# Mutating a minibinder against a Bacteroidales phage protein

The target is a phage protein from Bacteroidales.

Target sequence: MYKKELKGEIIMPTVLRETYPTAKKEHICEFCACKIQPGQKYVRQTNVYDRTLYDFVTHQECNELAHELMMYDDYDDSGLDGESFRSQLYSYIYDKHIEDIYTNWKFNRYEIVKKVLKELKNE

Starting binder sequence: MLKKLFVTIMIQDPNLFTPEASEVFRGMVAKANGDPENYKLTKEDIAEIAKAIENSVESPEDKQKAKELEKKLLKLVESQ

In silico complex, binder last:
Amino acid sequence: MYKKELKGEIIMPTVLRETYPTAKKEHICEFCACKIQPGQKYVRQTNVYDRTLYDFVTHQECNELAHELMMYDDYDDSGLDGESFRSQLYSYIYDKHIEDIYTNWKFNRYEIVKKVLKELKNE
Amino acid sequence: MLKKLFVTIMIQDPNLFTPEASEVFRGMVAKANGDPENYKLTKEDIAEIAKAIENSVESPEDKQKAKELEKKLLKLVESQ
């Protein structure tokens, strides 16, 4: 069996460090694309992908929802990113709330995340 | 394909999924006859929901967004 590291294998982001600071300034959540406000506790990951270091910041609630909906699970070539998160969020809304779709969901994405978390915790 | 249509609209701008647009979407679900995931979108479907969106939003900016969304949705038809 060939055991050397092979070019062409799936390259996935690696989380080197994860911290939970309180925001001192406004950030944009990578998952929902809404603002993280000063005073909010949030998730900061230092990642490496394809030899590039970068920070990835999210609301705590958005990261919690990603875990609750199993978004980190399964084989994903590029790892979980904002587009995948938002796509999976709206897929959940479709699957669970097709009847409520008629009532125009005007909430921003962060409010939707909080609403979905609340329903998942009450089930 | 109906889930993909919904997700595409919502990613663009949730405010574009107006009550009128949702009514058109519900009509497509009915036409799917219990199999919405195998429903084949038509250009006529896209025109109908895009028109519903454009007519139900107020600002010129949102009307322009509706026109841009229609172009994306037509590509969805082409790619299925």

Every structure and binding outcome here is a prediction drawn from a modelled interface, not a measurement.

1. The first mutation is S22A, in helix 2 of the binder, where the serine rests against target Y102. Set against the reference (the best design so far, here the starting one), its predicted binding is about equivalent, and it is not kept. Alanine touches the same tyrosine, which suggests that this contact does not need the serine hydroxyl.

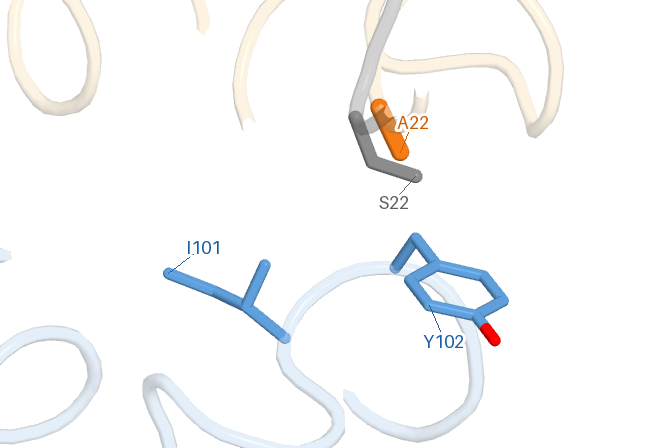
S22A beside target I101 and Y102, with the old side chain in gray, the new one in orange and target residues in blue. Throughout, dashed lines are the polar contacts of just the one model drawn; the discussion ignores those that don't recur across predictions.

2. F6K/P19Q changes a residue in each of two binder helices. F6, in helix 1, sits among target Y90, I93, Y94 and I101, while P19, in helix 2, only grazes target Y102. The pair is predicted to leave the binder far less able to bind than the reference. K6 retains only target Y94, and contacts shift elsewhere, with binder F25 also leaving that tyrosine. A charged side chain probably suits this hydrophobic patch poorly, though P19Q may share the blame.

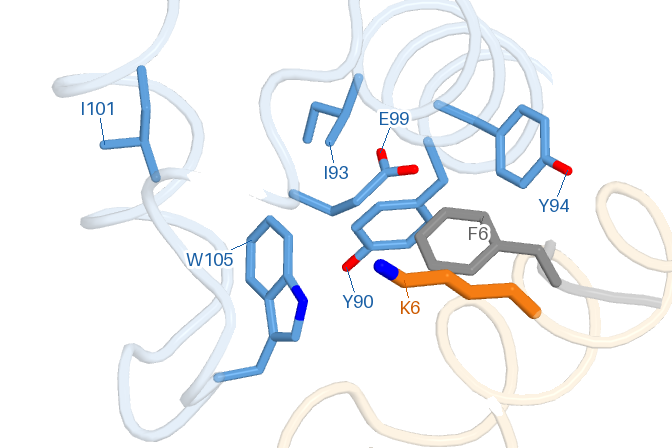
F6K among target Y90, I93, Y94 and I101.

3. R26K/G27S alters neighbors in helix 2, where R26 leans on target Y102 and G27 has no lasting contact with the target. The variant is expected to bind more tightly than the reference, and both mutations are carried forward. K26 still meets target Y102, and S27 stays clear of the interface. Elsewhere, binder L2, P14 and P36 gain contacts with target Y94, R109 and I98, respectively, while some other contacts lapse. Replacing a flexible glycine may steady the helix, but neither mutation can be credited alone.

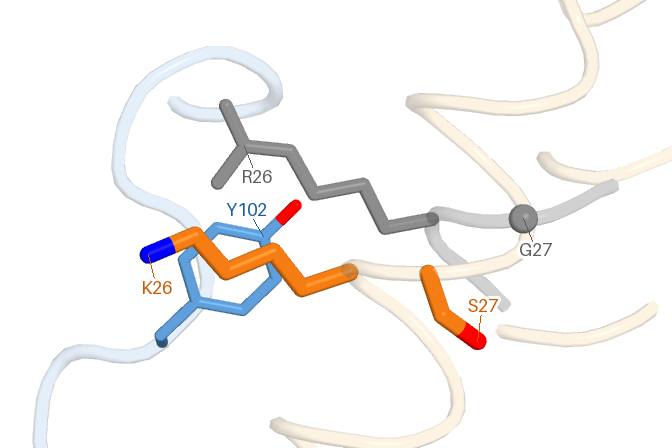
R26K/G27S with target Y102.

4. In I11R/Q12L, both sites lie in helix 1. I11 touches target S87 and Y90 and makes a backbone hydrogen bond to target R109, which Q12 just brushes. Compared with the reference, the prediction is worse. R11 keeps the old contacts and adds a salt bridge to target E83 and a hydrogen bond to target S87, while L12 remains marginal. The contacts do not explain the decline, and they show that extra polar bonds do not guarantee a better design.

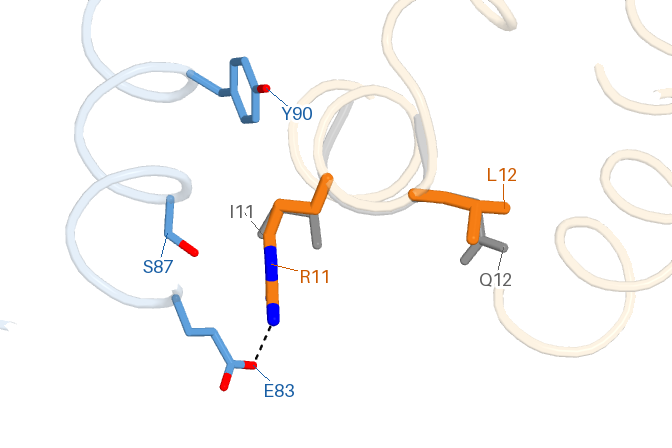
I11R/Q12L near target E83, S87 and Y90.

5. P36D/E37D falls in a binder loop, where P36 lies against target I98 and E37 hydrogen-bonds to target Y94. The modelled binder is left about as able to bind as the reference, which stays in place. D36 takes over the hydrogen bond as D37 leaves the interface, so one carboxylate appears to stand in for another. Binder P14 also loses target R109 and I112, a loss perhaps offset by new contacts from binder V7, P19 and F25.

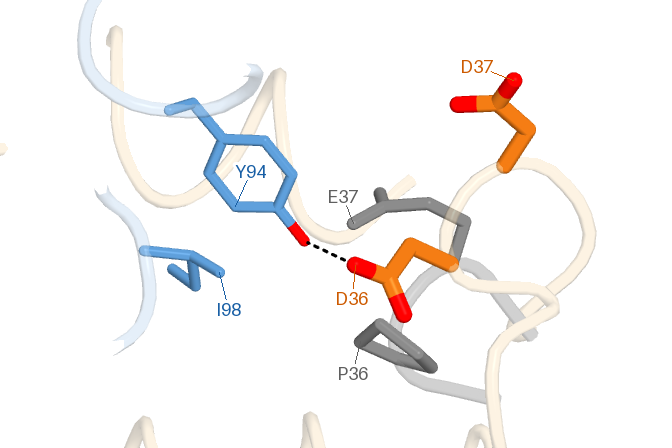
P36D/E37D beside target Y94 and I98.

6. S22F puts a large aromatic ring in place of the helix 2 serine that meets target Y102. By prediction, the variant should bind about as well as the reference, and it is not adopted. F22 contacts target I101 instead, and the interface rearranges, with binder F6 trading target I93 for I98. Since serine, alanine and phenylalanine fare alike, position 22 seems to make few demands on size.

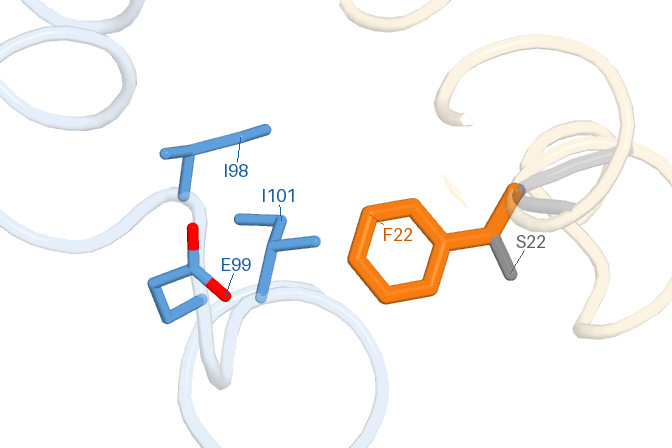
S22F near target I98, E99 and I101, with the old binder laid onto the new pose.

7. I11L exchanges the helix 1 isoleucine, which touches target S87 and Y90 and has a backbone hydrogen bond to target R109, for its isomer. Relative to the reference, computed binding is better, so I11L joins R26K/G27S in the new reference. L11 gives up the backbone bond but reaches target R86 as well as S87 and Y90. Leucine branches one carbon farther from the backbone, which may fit this surface more closely and is generally more favorable in a helix.

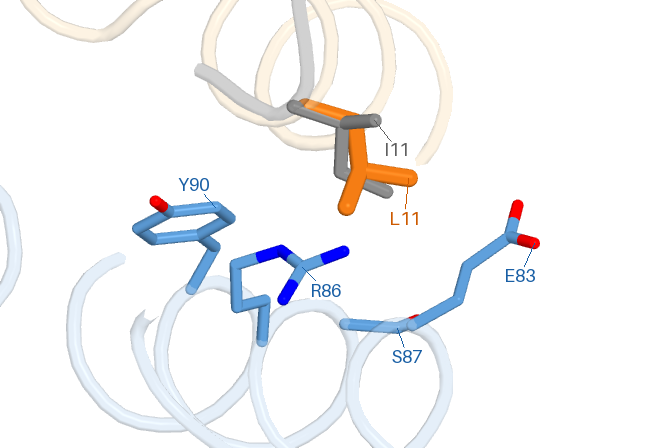
I11L with target E83, R86, S87 and Y90.

8. F6M replaces the helix 1 ring lodged among target Y90, I93, Y94 and I101 with a flexible hydrophobic chain. The mutation is predicted to leave the binder much less able to bind than the reference. M6 holds target Y94 and I101 but misses Y90 and I93, and binder P14 parts from target R109 and I112. Hydrophobicity alone seems insufficient here: the broad, rigid ring is probably what spans the patch.

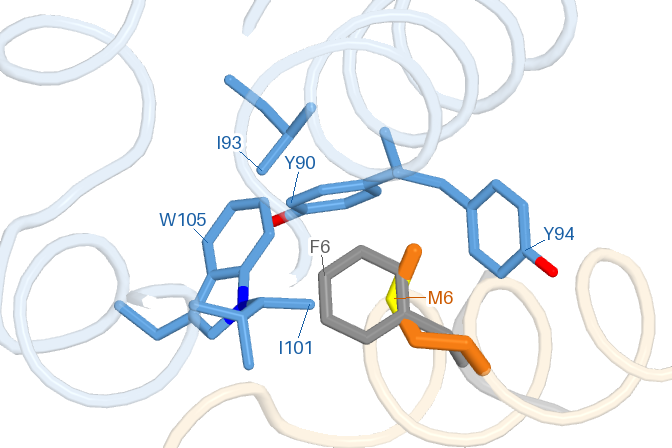
F6M among target Y90, I93, Y94, I101 and W105.

9. L11T/F17Y introduces a hydroxyl at two nonpolar sites. L11 in helix 1 contacts target R86, S87 and Y90, and the loop residue F17 rests on target I101. The variant is expected to bind less tightly than the reference. T11 keeps the same partners, but Y17 only skims target I98, I101 and Y102, and binder F6 loses target Y90 and I93. Poorer hydrophobic packing is a likely cause, although the two mutations cannot be separated.

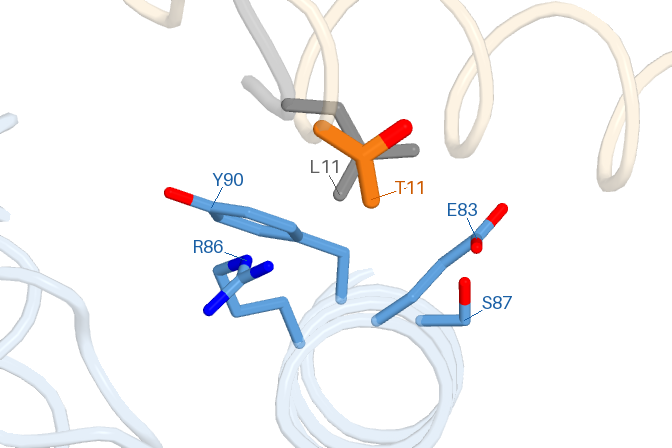
L11T beside target E83, R86, S87 and Y90.

10. F25Y adds a hydroxyl to the helix 2 ring that lies against target Y94 and I101. Next to the reference, the predicted result is far worse. Y25 makes only glancing contact with target Y94 and Y102. The site probably lacks either the room or a hydrogen-bond partner for the hydroxyl, so the ring no longer settles where phenylalanine does.

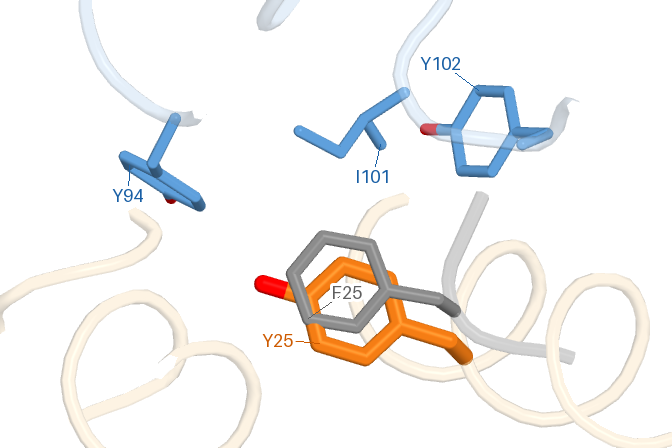
F25Y near target Y94, I101 and Y102.

11. K3D reverses a charge in helix 1. K3 forms a salt bridge with target D95, a hydrogen bond to target S91 and a backbone hydrogen bond to target Y94. The change is computed to leave the binder far less able to bind than the reference. D3 merely touches target Y94, and binder E37 and P14 lose their holds on the target too. The short acidic side chain cannot replace the lysine's bonds and is probably repelled by target D95.

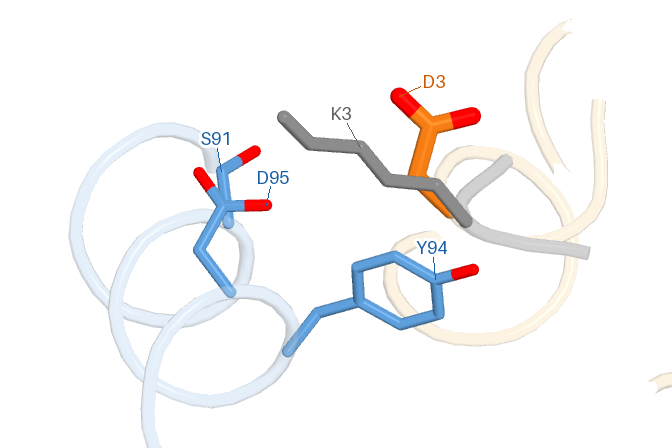
K3D with target S91, Y94 and D95.

12. L2I swaps isomers at the start of helix 1, where L2 has only faint contact with target Y94. The variant is predicted to bind less tightly than the reference. I2 is just as peripheral, so its own contacts do not account for the result. Binder F6 loses target I93 and binder P14 loses target R109 and I112, hinting at a small shift in how the helix sits.

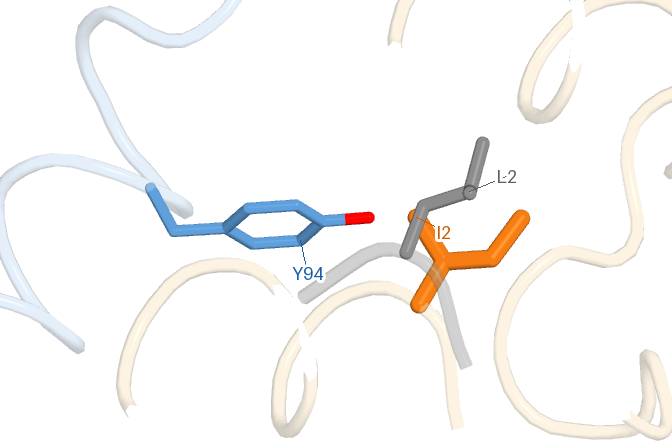
L2I beside target Y94.

13. K3R/N15Q lengthens two side chains while preserving their character. K3 bonds to target S91, Y94 and D95, and the loop residue N15 lightly brushes target K106 and F107. Against the reference, the prediction is roughly equivalent, and the reference stands. R3 preserves the salt bridge and the hydrogen bonds, while Q15 stays at the fringe. Either long, positively charged residue appears to serve at position 3.

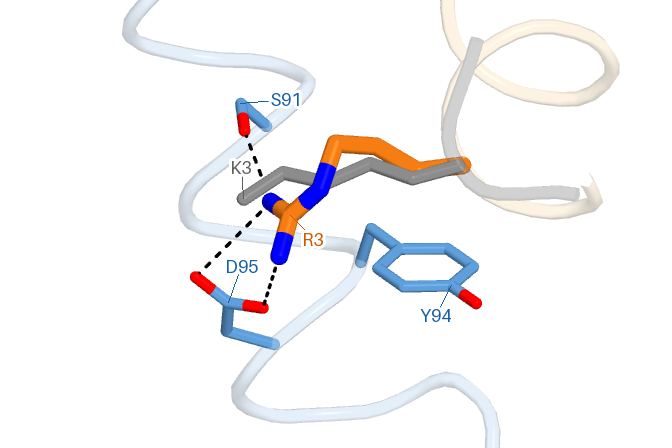
K3R near target S91, Y94 and D95.

14. K3V puts a short, neutral side chain in place of the lysine that bonds to target S91, Y94 and D95. This is expected to leave the binder much less able to bind than the reference. V3 still touches target S91 and Y94, but the salt bridge and hydrogen bonds vanish, and binder P14 and E37 again lose contacts. Read with rounds 11 and 13, this suggests that avoiding repulsion is not enough and that the position needs a positive charge with reach.

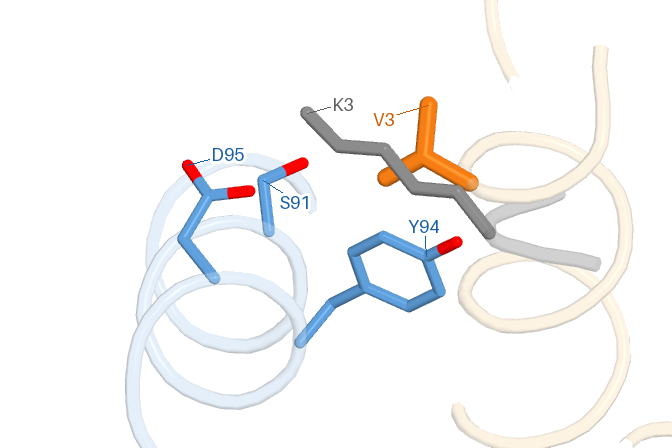
K3V beside target S91, Y94 and D95.

15. L11D/E37F places an acid where L11 contacts target R86, S87 and Y90, and a ring where the loop residue E37 hydrogen-bonds to target Y94. By prediction, the variant should bind far less tightly than the reference. D11 forms a salt bridge with target R86 and a backbone hydrogen bond to target R109 but loses the leucine's packing, and F37 finds no stable partner. The new bonds apparently cannot repay the losses, though either mutation could dominate.

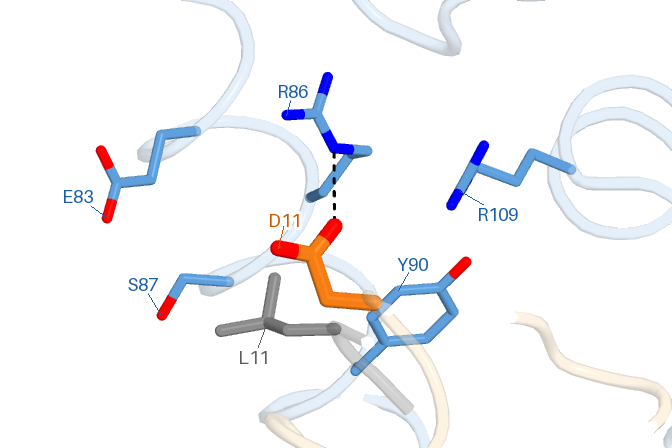
L11D among target E83, R86, S87, Y90 and R109.

16. P14W replaces a loop proline that nestles against target R109 and I112. Compared with the reference, modelled binding is worse. W14 lies instead along target K106, F107 and N108, and binder F6 loses target I93. The bulky ring may not fit the proline's site, and the loop may also miss the stiffness that proline provides.

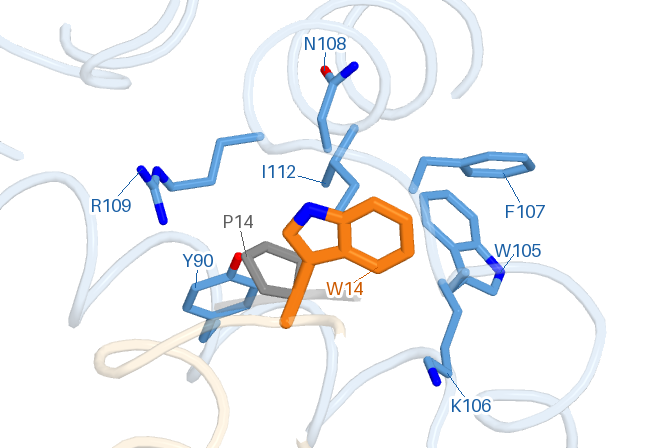
P14W with target K106, F107, N108, R109 and I112.

17. F17M/F25L exchanges two rings for nonaromatic hydrophobic side chains. F17 in the loop touches target I101, and F25 in helix 2 touches target Y94 and I101. The pair is predicted to leave the binder about as able to bind as the reference, and is not carried forward. M17 keeps target I101, while L25 moves to target I98. Alongside round 10, this suggests that staying nonpolar matters more at position 25 than staying aromatic.

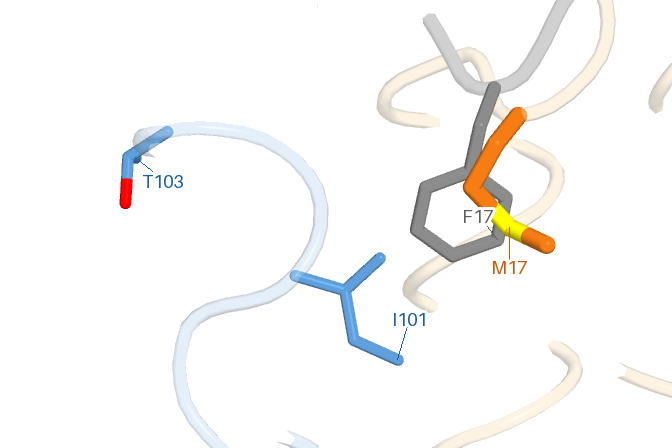
F17M near target I101 and T103.

18. F6V shrinks the helix 1 residue that spans target Y90, I93, Y94 and I101. The variant is expected to bind less tightly than the reference. V6 reaches only target Y94 and I98, and binder P14 and E37 lose contacts as well. Like lysine and methionine, valine misses target Y90 and I93, which supports a need for the ring. The contacts do not explain why valine costs less than methionine.

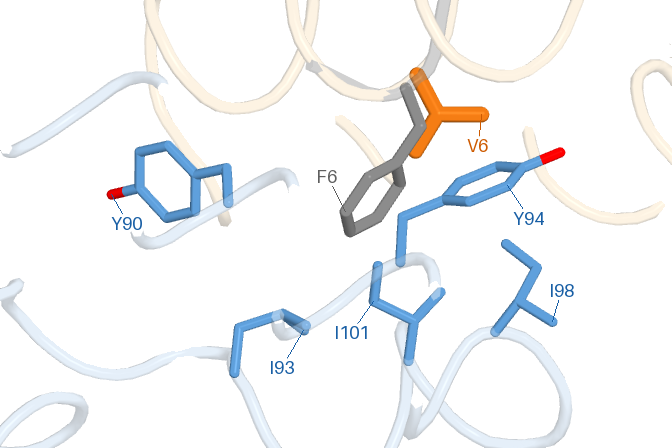
F6V among target Y90, I93, Y94, I98 and I101.

The best design overall is the reference established in round 7, which carries I11L/R26K/G27S. It is predicted to bind far better than the starting design, and its interface is modelled with confidence.

Final binder sequence: MLKKLFVTIMLQDPNLFTPEASEVFKSMVAKANGDPENYKLTKEDIAEIAKAIENSVESPEDKQKAKELEKKLLKLVESQ

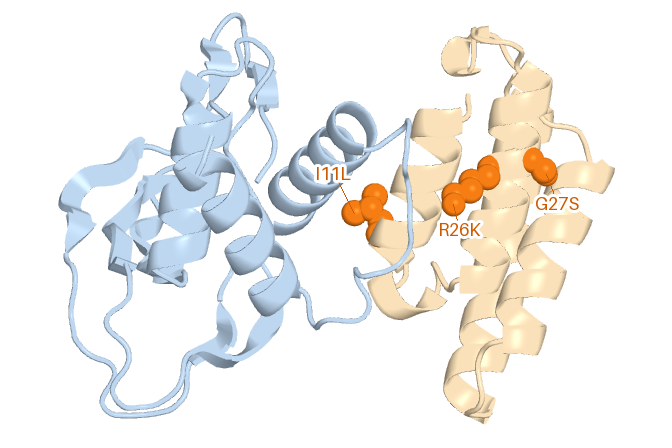
The whole final complex, with the target in pale blue, the binder in pale orange and the side chains that differ from the start as orange spheres.

The predictions favor a binder whose first helix lies along the target helix running through R86, Y90, Y94 and D95. Binder position 3 calls for a long cationic side chain, lysine or arginine, to pair with target D95 and bond to target S91. Position 6 does best with phenylalanine spread across target Y90, I93, Y94 and I101. At position 11, leucine is the best residue tried against target R86, S87 and Y90. Binder V7 and M10 also touch target Y90, but remain untested.

Around this helix, the predictions favor proline at binder position 14, nonpolar side chains at 17 and 25, leucine over isoleucine at 2, and the K26/S27 pair. A loop carboxylate can bond to target Y94 from position 36 or 37, and position 22 accepts small or large residues. The changes to avoid are removing the positive charge at 3, giving up the ring at 6 and adding a hydroxyl to the ring at 25. Polar or charged residues at 11 also look unfavorable, even when they form a salt bridge, although each is tested only alongside a second mutation.